What stands out on this face of the target? A histidine does, set on a helix among oily leucines and valines, with a strand running close by. The target is a BON domain-containing protein from Streptomyces, and the binder is a nanobody whose second and third CDR loops both reach that histidine. No laboratory measurement lies behind what follows: structures and binding outcomes alike are computed.

The target's sequence: MNPSDPPIPPGAEGHAEYRIAHLHQRLVDEGAADLGLRVEDRGGTVIISGSVPTAESRQTVLRVAAEVLAGLDRQVDVTVAELTAPDRAERLL

The starting nanobody's sequence: QVQLQESGGGLVQAGGSLRVSCAASGRPVSDFDVAWFRQAPGKEREFLAAMLSVGVPLYGDSVRGRFTISRDYAKNSVDLQLDGLRPEDTAVYYCAAASEKWLGFPESNFDYWGQGTQVTVSS

Here is the predicted structure of the unmutated complex.
């Protein structure tokens, strides 16, 4: 590939890299762009991990990932961060 | 290691256009997801647009249809064309680069930042 040309090989739309970019676009379009989730391709499995601020955001990530990554092996380990939970130690007054 | 430098800011009248540029040195800009943010006085830094390393552009809702992100391989830069400018677009514009793959554009995802370029839109 010429370094001055973008690498878009034939059939690349099915590759995990482009599917992940499409997932990213969908999440931005659905208002979930404030997430700090890590994504990686490990041995043909797409791993998405981290925490999100609300259950609504988690549900959006799960739904959109299922739609966009259909047919790919994936592991979605996304938790909800509890920023105001009264029984957490970081909430001491 | 990469160094980022913004340029192209300035003073422009409402309805006008500017092009801001984020030049990278040290590594090809295509190694990174590169994003543009802005920060007006007294406000939090706001995501505007990103160019993913694979060449896919993404846009925040507030700027979709008015701003266009592009990548210039000859200059090793990621540029943001600012059209239809309004006084509310007045801010310092920052570029940032992430070497790891993330979903989302919180500031903490970005490893490298430029110093910013001021854009001022008069009414």
């Amino acid at each position: 590939m010429n370094p001055s040309d973008p690498p878009i090989p034939p059939g690349a739309e099915g590759h995990a890299e482009y599917r992940i970019a499409h997932l990213h676009q969908r999440l931005v379009d659905e208002g979930a762009a404030d997430l700090g989730l890590r994504v990686e391709d490990r041995g043909g499995t797409v791993i998405i991990s981290g925490s999100v601020p609300t259950a609504e955001s988690r549900q959006t990530v799960l739904r959109v990932a299922a739609e966009v990554l259909a047919g790919l092996d994936r592991q979605v380990d996304v938790t909800v961060a509890e920023l105001t939970a009264p029984d957490r130690a970081e909430r001491l007054l | 290691q990469v160094q980022l430098q913004e340029s192209g800011g300035g003073l422009v009248q409402a309805g006008g256009s500017l092009r801001v540029s984020c030049a990278a040195s040290g590594r090809p800009v295509s190694d990174f997801d590169v994003a543009w943010f802005r920060q007006a006085p007294g406000k939090e830094r706001e995501f505007l647009a990103a160019m993913l390393s694979v060449g896919v552009p993404l846009y925040g809702d507030s700027v979709r249809g008015r701003f266009t992100i592009s990548r210039d391989y000859a200059k090793n830069s990621v540029d943001l064309q600012l059209d239809g400018l309004r006084p509310e677009d007045t801010a310092v514009y920052y570029c940032a680069a992430a070497s790891e793959k993330w979903l989302g554009f919180p500031e903490s995802n970005f490893d490298y930042w430029g110093q910013g370029t001021q854009v001022t839109v008069s009414s």

Where is everything? Residues are counted straight along each chain, not by an antibody scheme. The histidine is the target's His24. The binder's Leu52, Val54, Val56 and Leu58, in CDR2, lie along the target's helix, while its CDR3, from Glu100 to Pro106, reaches both helix and strand. The starting design is the first current lead, and each variant is compared with the lead of its moment.

## L52F

Is the L52F version of the nanobody a better binder than the current lead? No, it is predicted to be a poorer one, so the lead stays. Leu52, in CDR2, packs against the target's small Ala21. With phenylalanine there, the model gives no trustworthy placement for the new side chain. The larger ring may simply be too bulky for this spot.

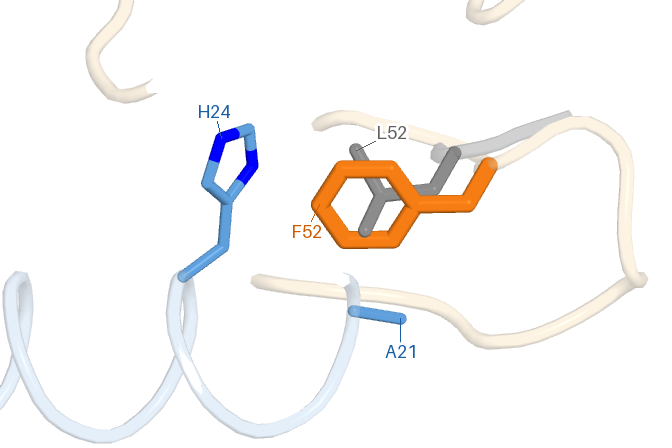
Close-up of L52F, with the old side chain in gray, the new one in orange and the target's Ala21 and His24 in blue. The close-ups each come from a single predicted structure, whose polar contacts are dashed; only those that persist from model to model count as bonds in the text.

## K101S

How does K101S rate as a modification to binding? Harmful, most likely, by the model's reckoning, and the lead is kept. Lys101, in CDR3, pairs backbone to backbone with the target's Val39 and also rests its side chain on that valine. Ser101 keeps the backbone pairing but loses the packing, perhaps because its side chain is so short.

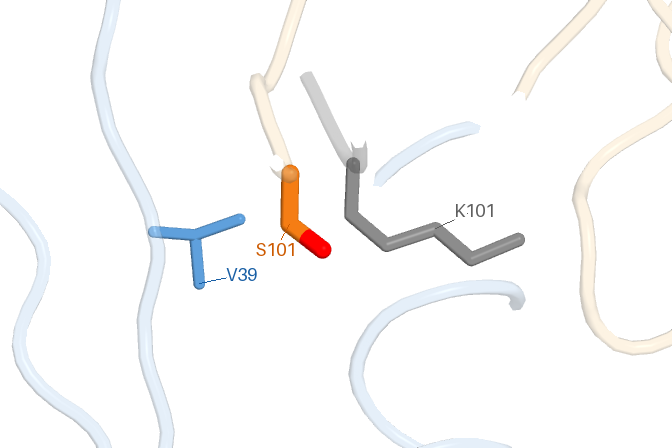
Close-up of K101S beside the target's Val39.

## K101L

In terms of binding, is the K101L variant an improvement or a regression over the current lead? A regression, the prediction says, and the lead is unchanged. Leu101 keeps both the backbone pairing and the packing on the target's Val39. Nearby, the binder's Leu103 gains packing on the target's Leu37, while Pro106 loses its touch on Gly36. These mixed changes do not clearly explain the result.

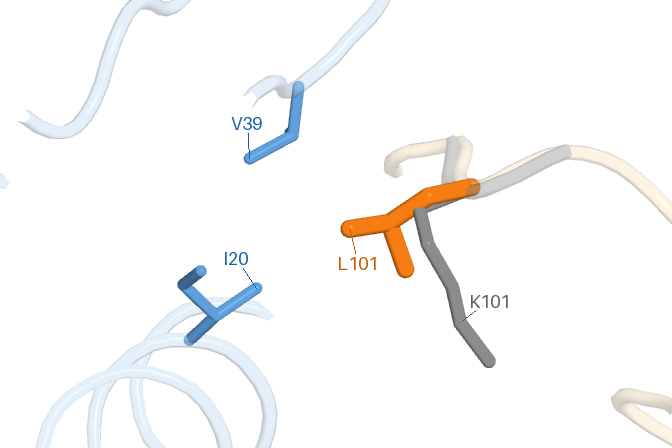
Close-up of K101L, with the target's Ile20 and Val39.

## W102Q

Good or bad for binding: W102Q? Bad, according to the prediction, so the lead holds. Trp102, in CDR3, lies across the target's Gly36, Leu37 and Arg38, and its backbone hydrogen-bonds to His24. The modelled position of Gln102 is too uncertain to read contacts from. Glutamine lacks the broad aromatic surface of tryptophan, which is a likely reason for the loss.

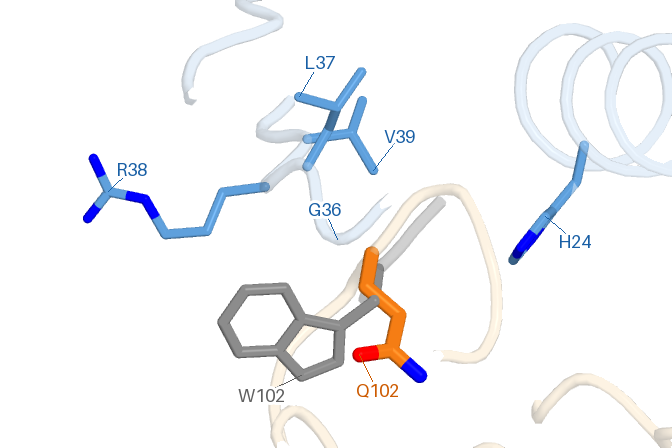
Close-up of W102Q, with the target's His24, Gly36, Leu37, Arg38 and Val39.

## G104Y

Does G104Y make this nanobody a better binder? No, a much worse one is expected, and the lead stays. Gly104, in CDR3, has no side chain and hydrogen-bonds to the target's His24 through its backbone. Once tyrosine replaces it, the interface is no longer modelled with confidence. A large side chain probably has no room here.

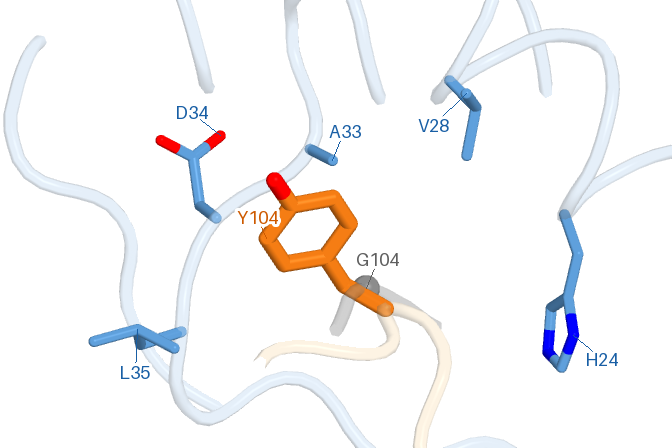
Close-up of G104Y, with the target's His24, Val28, Ala33, Asp34 and Leu35.

## G104V

Is the G104V version, with a smaller side chain at the same CDR3 position, a better binder than the current lead? No, it is predicted to be far poorer, and the lead is retained. Gly104 again starts with its backbone hydrogen bond to the target's His24, and Val104 has no dependable modelled position. Since valine is much smaller than tyrosine, even modest bulk seems unwelcome.

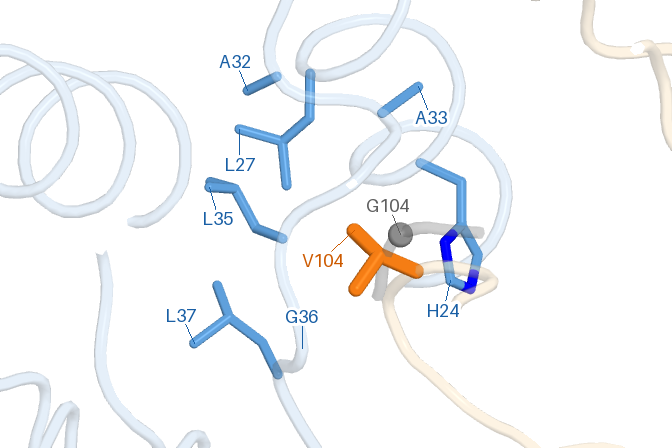
Close-up of G104V, with the target's His24, Leu27, Ala32, Ala33, Leu35, Gly36 and Leu37.

## E100H with P106Y

How do E100H and P106Y, made together in CDR3, rate as a modification to binding? Highly beneficial, most likely, and this variant becomes the current lead. Glu100 forms a salt bridge with the target's Arg38; His100 instead hydrogen-bonds to that arginine and packs on it. Pro106 packs on the target's Asp34, Leu35 and Gly36; Tyr106 keeps that packing and adds a side-chain hydrogen bond to the backbone of Asp34. Tyrosine's hydroxyl offers polar chemistry that proline lacks, though the pair cannot show which edit matters more.

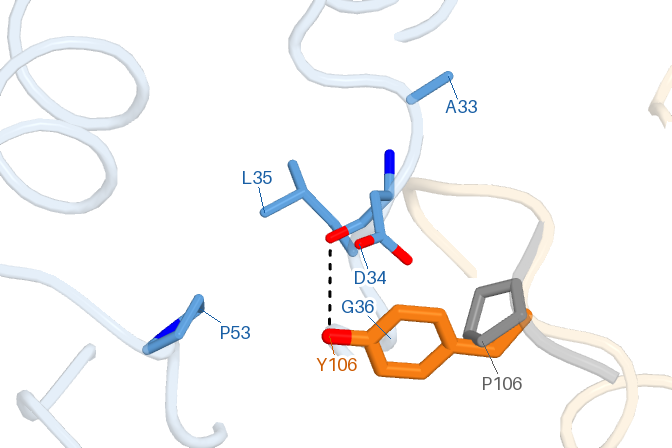
Close-up of P106Y, with the target's Ala33, Asp34, Leu35, Gly36 and Pro53.

## L103H with Y106F

In terms of binding, is the variant carrying L103H and Y106F an improvement or a regression? A large regression, by prediction, so the lead stays. Leu103, in CDR3, is buried among the target's Leu23, His24, Leu27, Leu37, Val39 and Ile48, and pairs through its backbone with Leu37. Tyr106 holds Asp34, Leu35 and Gly36. Neither replacement is placed reliably. A polar histidine may suit the oily pocket poorly, but the two edits cannot be separated.

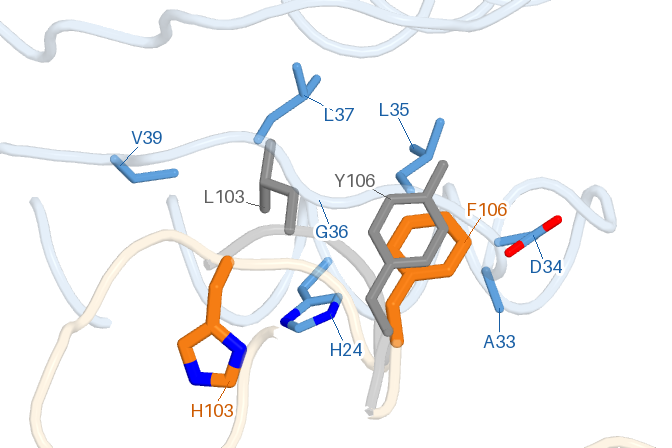
Close-up of L103H and Y106F, the variant laid onto the earlier design's pose, with the target's His24, Ala33, Asp34, Leu35, Gly36, Leu37 and Val39.

## L103Y

Good or bad for binding: L103Y, alone this time? Very bad, the model predicts, and the lead is kept. Leu103 fills the same oily pocket between the target's helix and strand, while Tyr103 cannot be positioned with confidence. Tyrosine is both larger than leucine and more polar, and either difference could be at fault.

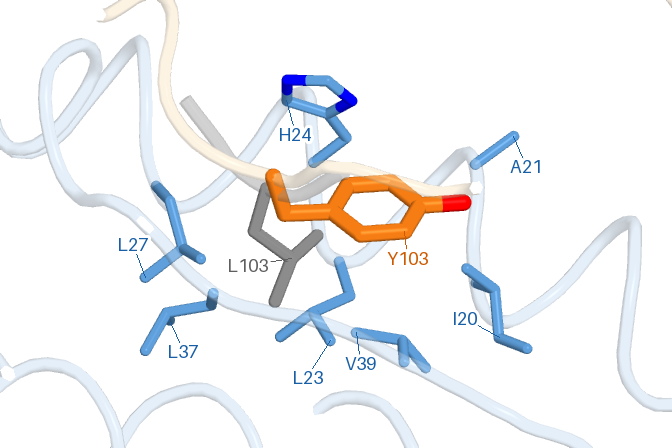
Close-up of L103Y, with the target's Ile20, Ala21, Leu23, His24, Leu27, Leu37 and Val39.

## V54T with L103F

Do V54T in CDR2 and L103F in CDR3 together make this a better binder? No, a far worse one is predicted, and the lead remains. Val54 makes only slight contact with the target's Glu17 and Ala21, whereas Leu103 sits deep in its pocket. The model commits to no position for either new residue. Phenylalanine is as oily as leucine but bulkier, so size may matter at 103, though V54T could also contribute.

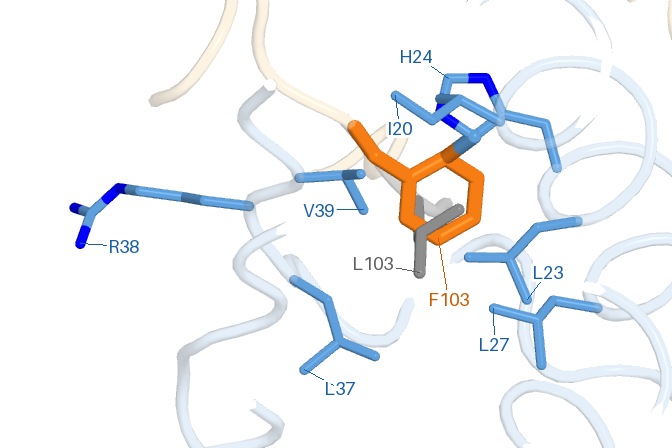
Close-up of L103F, with the target's Ile20, Leu23, His24, Leu27, Leu37, Arg38 and Val39.

## F32Y

Is the F32Y version a better binder than the current lead? Yes, it is predicted to be better, and it becomes the lead. Residue 32, in CDR1, has no steady contact with the target either as phenylalanine or as tyrosine. The only listed change is a loss: the binder's Val56 no longer packs on the target's Tyr18. The contacts therefore do not explain the gain.

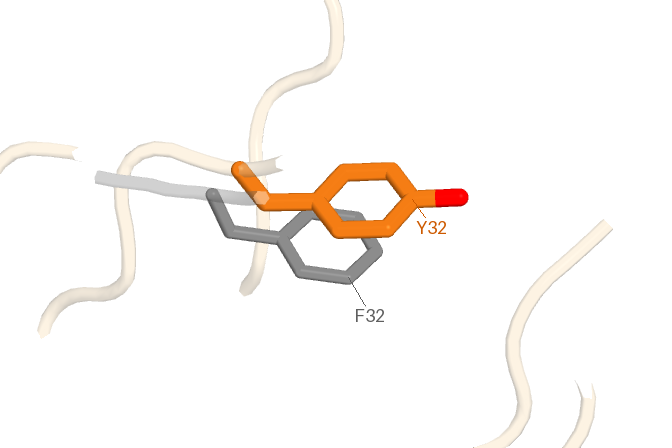
Close-up of F32Y, where no target residue is close enough to be drawn.

## L103D with F105Q

How do L103D and F105Q, both in CDR3, rate as a modification to binding? Strongly harmful, most likely, so the lead is unchanged. Leu103 still fills its pocket and now pairs through its backbone with the target's Gly36 as well as Leu37; Phe105 packs on His24. Neither Asp103 nor Gln105 has a reliable placement. A charged residue in an oily pocket is a plausible problem, but F105Q may share the blame.

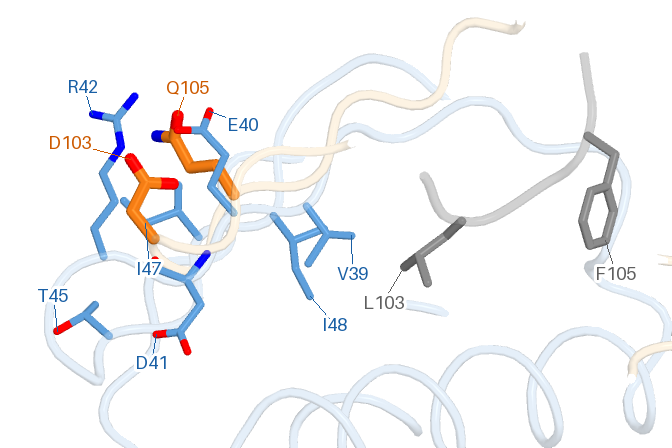
Close-up of L103D and F105Q, the variant laid onto the earlier design's pose, with the target's Val39, Glu40, Asp41, Arg42, Thr45, Ile47 and Ile48.

## L103N

In terms of binding, is the L103N variant an improvement or a regression? A large regression, the computation suggests, and the lead stays. The residue replaced is again Leu103, packed among the target's leucines, Val39 and Ile48. No firm position emerges for Asn103. Asparagine is close to leucine in size, so its polarity is the likelier difficulty.

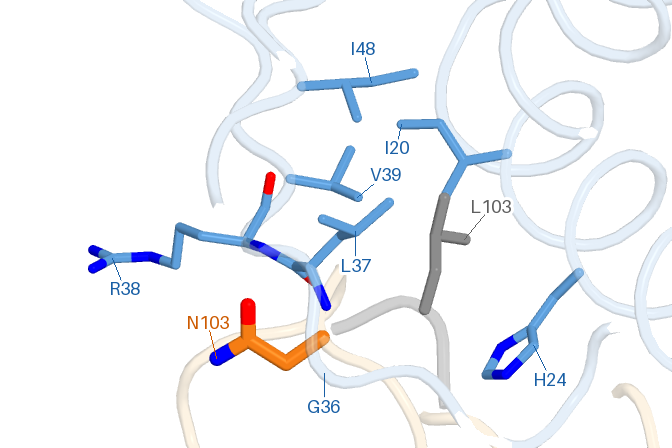
Close-up of L103N, the variant laid onto the earlier design's pose, with the target's Ile20, His24, Gly36, Leu37, Arg38, Val39 and Ile48.

## Y106D

Good or bad for binding: Y106D? Bad, by prediction, so the lead is kept. Tyr106 packs on the target's Asp34, Leu35 and Gly36 and hydrogen-bonds to the backbone of Asp34. Asp106 keeps none of this, pairing only through its backbone with Leu35. The binder's Phe105 and Asn109 gain contacts, while Leu103 loses some. Aspartate has no aromatic ring, and its negative charge may be awkward beside the target's Asp34.

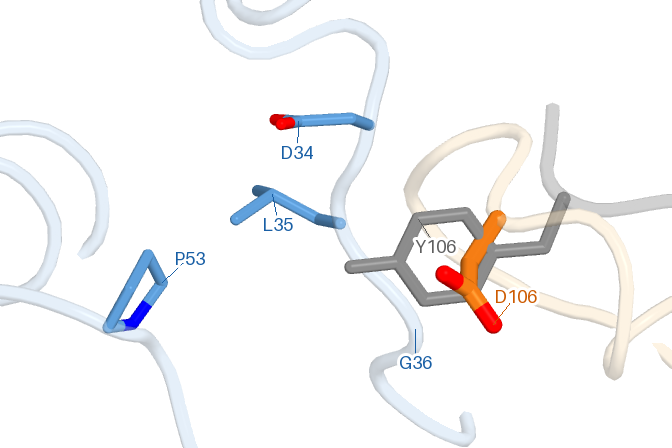
Close-up of Y106D, with the target's Asp34, Leu35, Gly36 and Pro53.

## L52R with Y59H

Do L52R and Y59H, both in CDR2, make this a better binder? No, a much worse one is expected, and the lead holds. Leu52 packs on the target's Ala21, while Tyr59 only grazes Val28. Arg52 gains a hydrogen bond to His24, and His59 has no steady contact. The whole pose shifts, costing Leu58 its packing on Gln25, His100 its bond to Arg38 and Trp102 its backbone bond to His24. One new polar contact apparently does not repay those losses, and the pair leaves the cause unassigned.

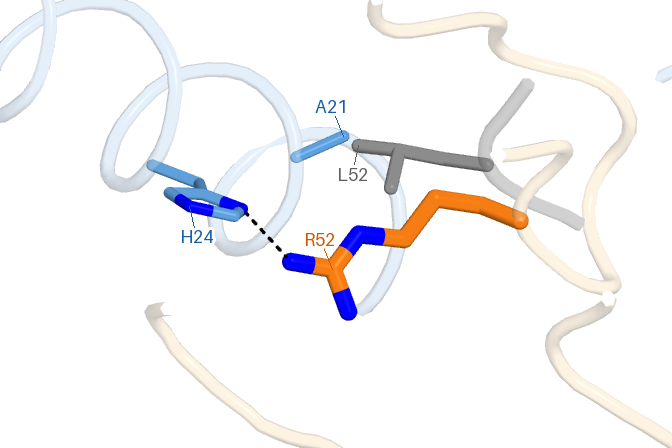
Close-up of L52R, with the target's Ala21 and His24.

## L58N

Is the L58N version a better binder than the current lead? No, it is predicted to be far poorer, and the lead stays. Leu58, in CDR2, packs on the target's His24 and Gln25. The model is unsure where Asn58 goes. Asparagine gives up leucine's oily surface, which probably matters here.

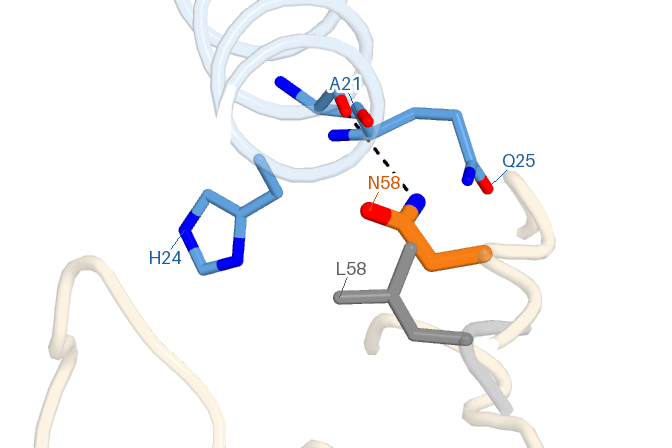
Close-up of L58N, with the target's Ala21, His24 and Gln25.

## L58Y with Y106D

How do L58Y in CDR2 and Y106D in CDR3 rate together? Strongly harmful, most likely, and the lead is retained. Leu58 packs on the target's His24 and Gln25, and Tyr106 on Asp34, Leu35 and Gly36; neither replacement is confidently placed. Y106D alone was predicted to be worse, but not by so much, so L58Y probably adds harm.

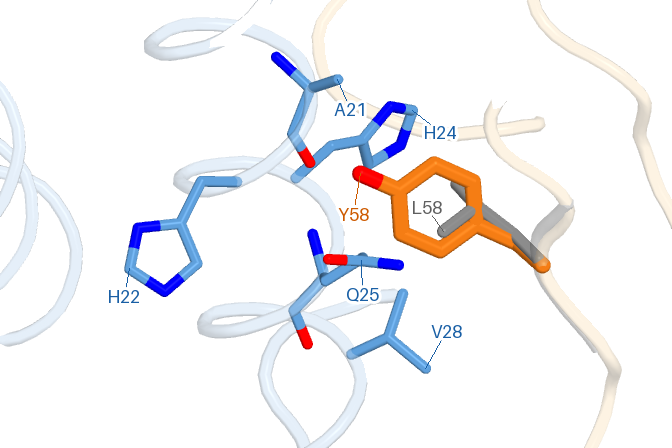
Close-up of L58Y, the variant laid onto the earlier design's pose, with the target's Ala21, His22, His24, Gln25 and Val28.

## K101Y with Y106K

In terms of binding, is the variant with K101Y and Y106K, both in CDR3, an improvement or a regression? Neither; it is predicted to perform about on par, so the lead stays. Tyr101 keeps the backbone pairing with the target's Val39 but not the side-chain packing. Lys106 still packs on Leu35 and Gly36, without Tyr106's side-chain bond to the backbone of Asp34. The binder's His100 loses its contacts with Arg38, while Leu52 and Phe105 gain some. Gains and losses may roughly cancel.

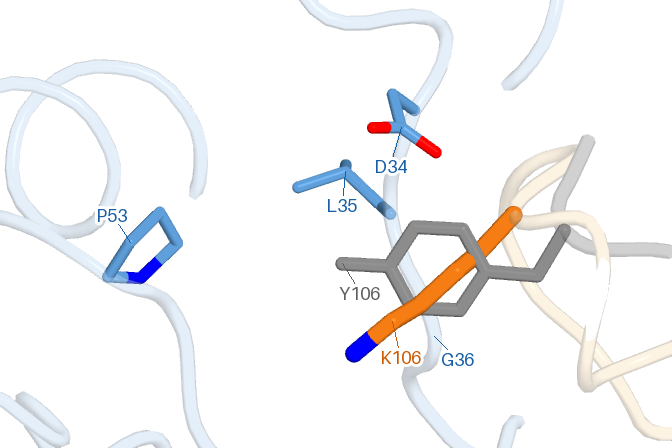
Close-up of Y106K, with the target's Asp34, Leu35, Gly36 and Pro53.

## F110Y

Good or bad for binding: F110Y? Good, the model predicts, and this variant becomes the current lead. Residue 110, near the end of CDR3, has no steady target contact before or after the edit. The one listed change is that the binder's Phe105 now packs on the target's Val28 as well as His24. How a distant hydroxyl would bring that about is not clear from the contacts.

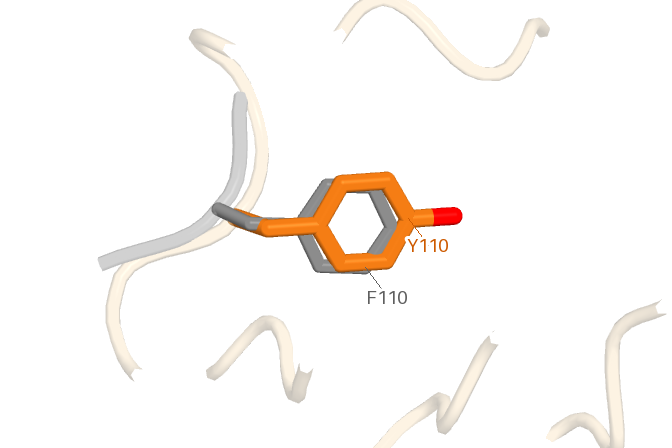
Close-up of F110Y, where no target residue is close enough to be drawn.

## Which design stands at the end?

The last lead is the overall best: the starting nanobody with F32Y, E100H, P106Y and F110Y. It is predicted to bind far better than the start.

The final nanobody's sequence: QVQLQESGGGLVQAGGSLRVSCAASGRPVSDYDVAWFRQAPGKEREFLAAMLSVGVPLYGDSVRGRFTISRDYAKNSVDLQLDGLRPEDTAVYYCAAASHKWLGFYESNYDYWGQGTQVTVSS

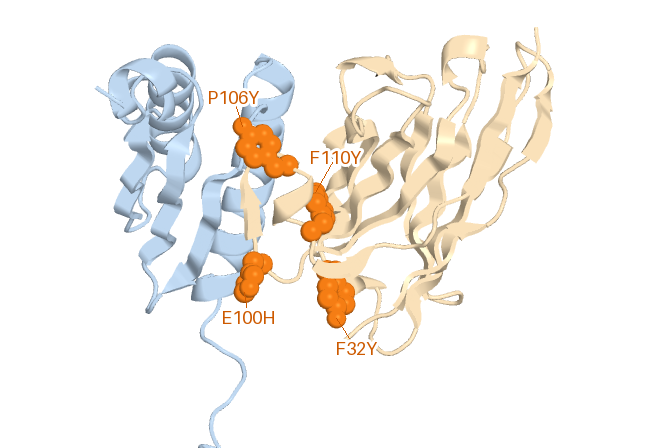
The whole final complex, with the target in pale blue, the binder in pale orange and the side chains that differ from the start as orange spheres.

## What does this target want from a binder?

Which positions carry the interface? The predictions favor leucine at 103 above all, filling the oily pocket between helix and strand. Tyrosine and asparagine each fail there alone, and histidine, phenylalanine and aspartate fail in company. Glycine belongs at 104, where even valine is too much.

What suits the neighbors? Tryptophan at 102 covers the strand better than glutamine. Leucine at 58 suits His24 and Gln25; asparagine does not, and tyrosine looks doubtful. Leucine at 52 fits against Ala21 better than phenylalanine, and arginine fared badly in a pair.

And the edges? Tyrosine at 106 is favored over aspartate, and arrived with histidine at 100, facing Arg38, in a strongly favored pair. Lysine at 101 beats serine and leucine, and in the final model it also forms a salt bridge with Glu17; tyrosine there broke even only alongside lysine at 106.

What should be avoided? Polar or bulkier side chains in the 103 pocket, and any side chain at 104. Tyrosines at 32 and 110 are also favored, for reasons the contacts leave open.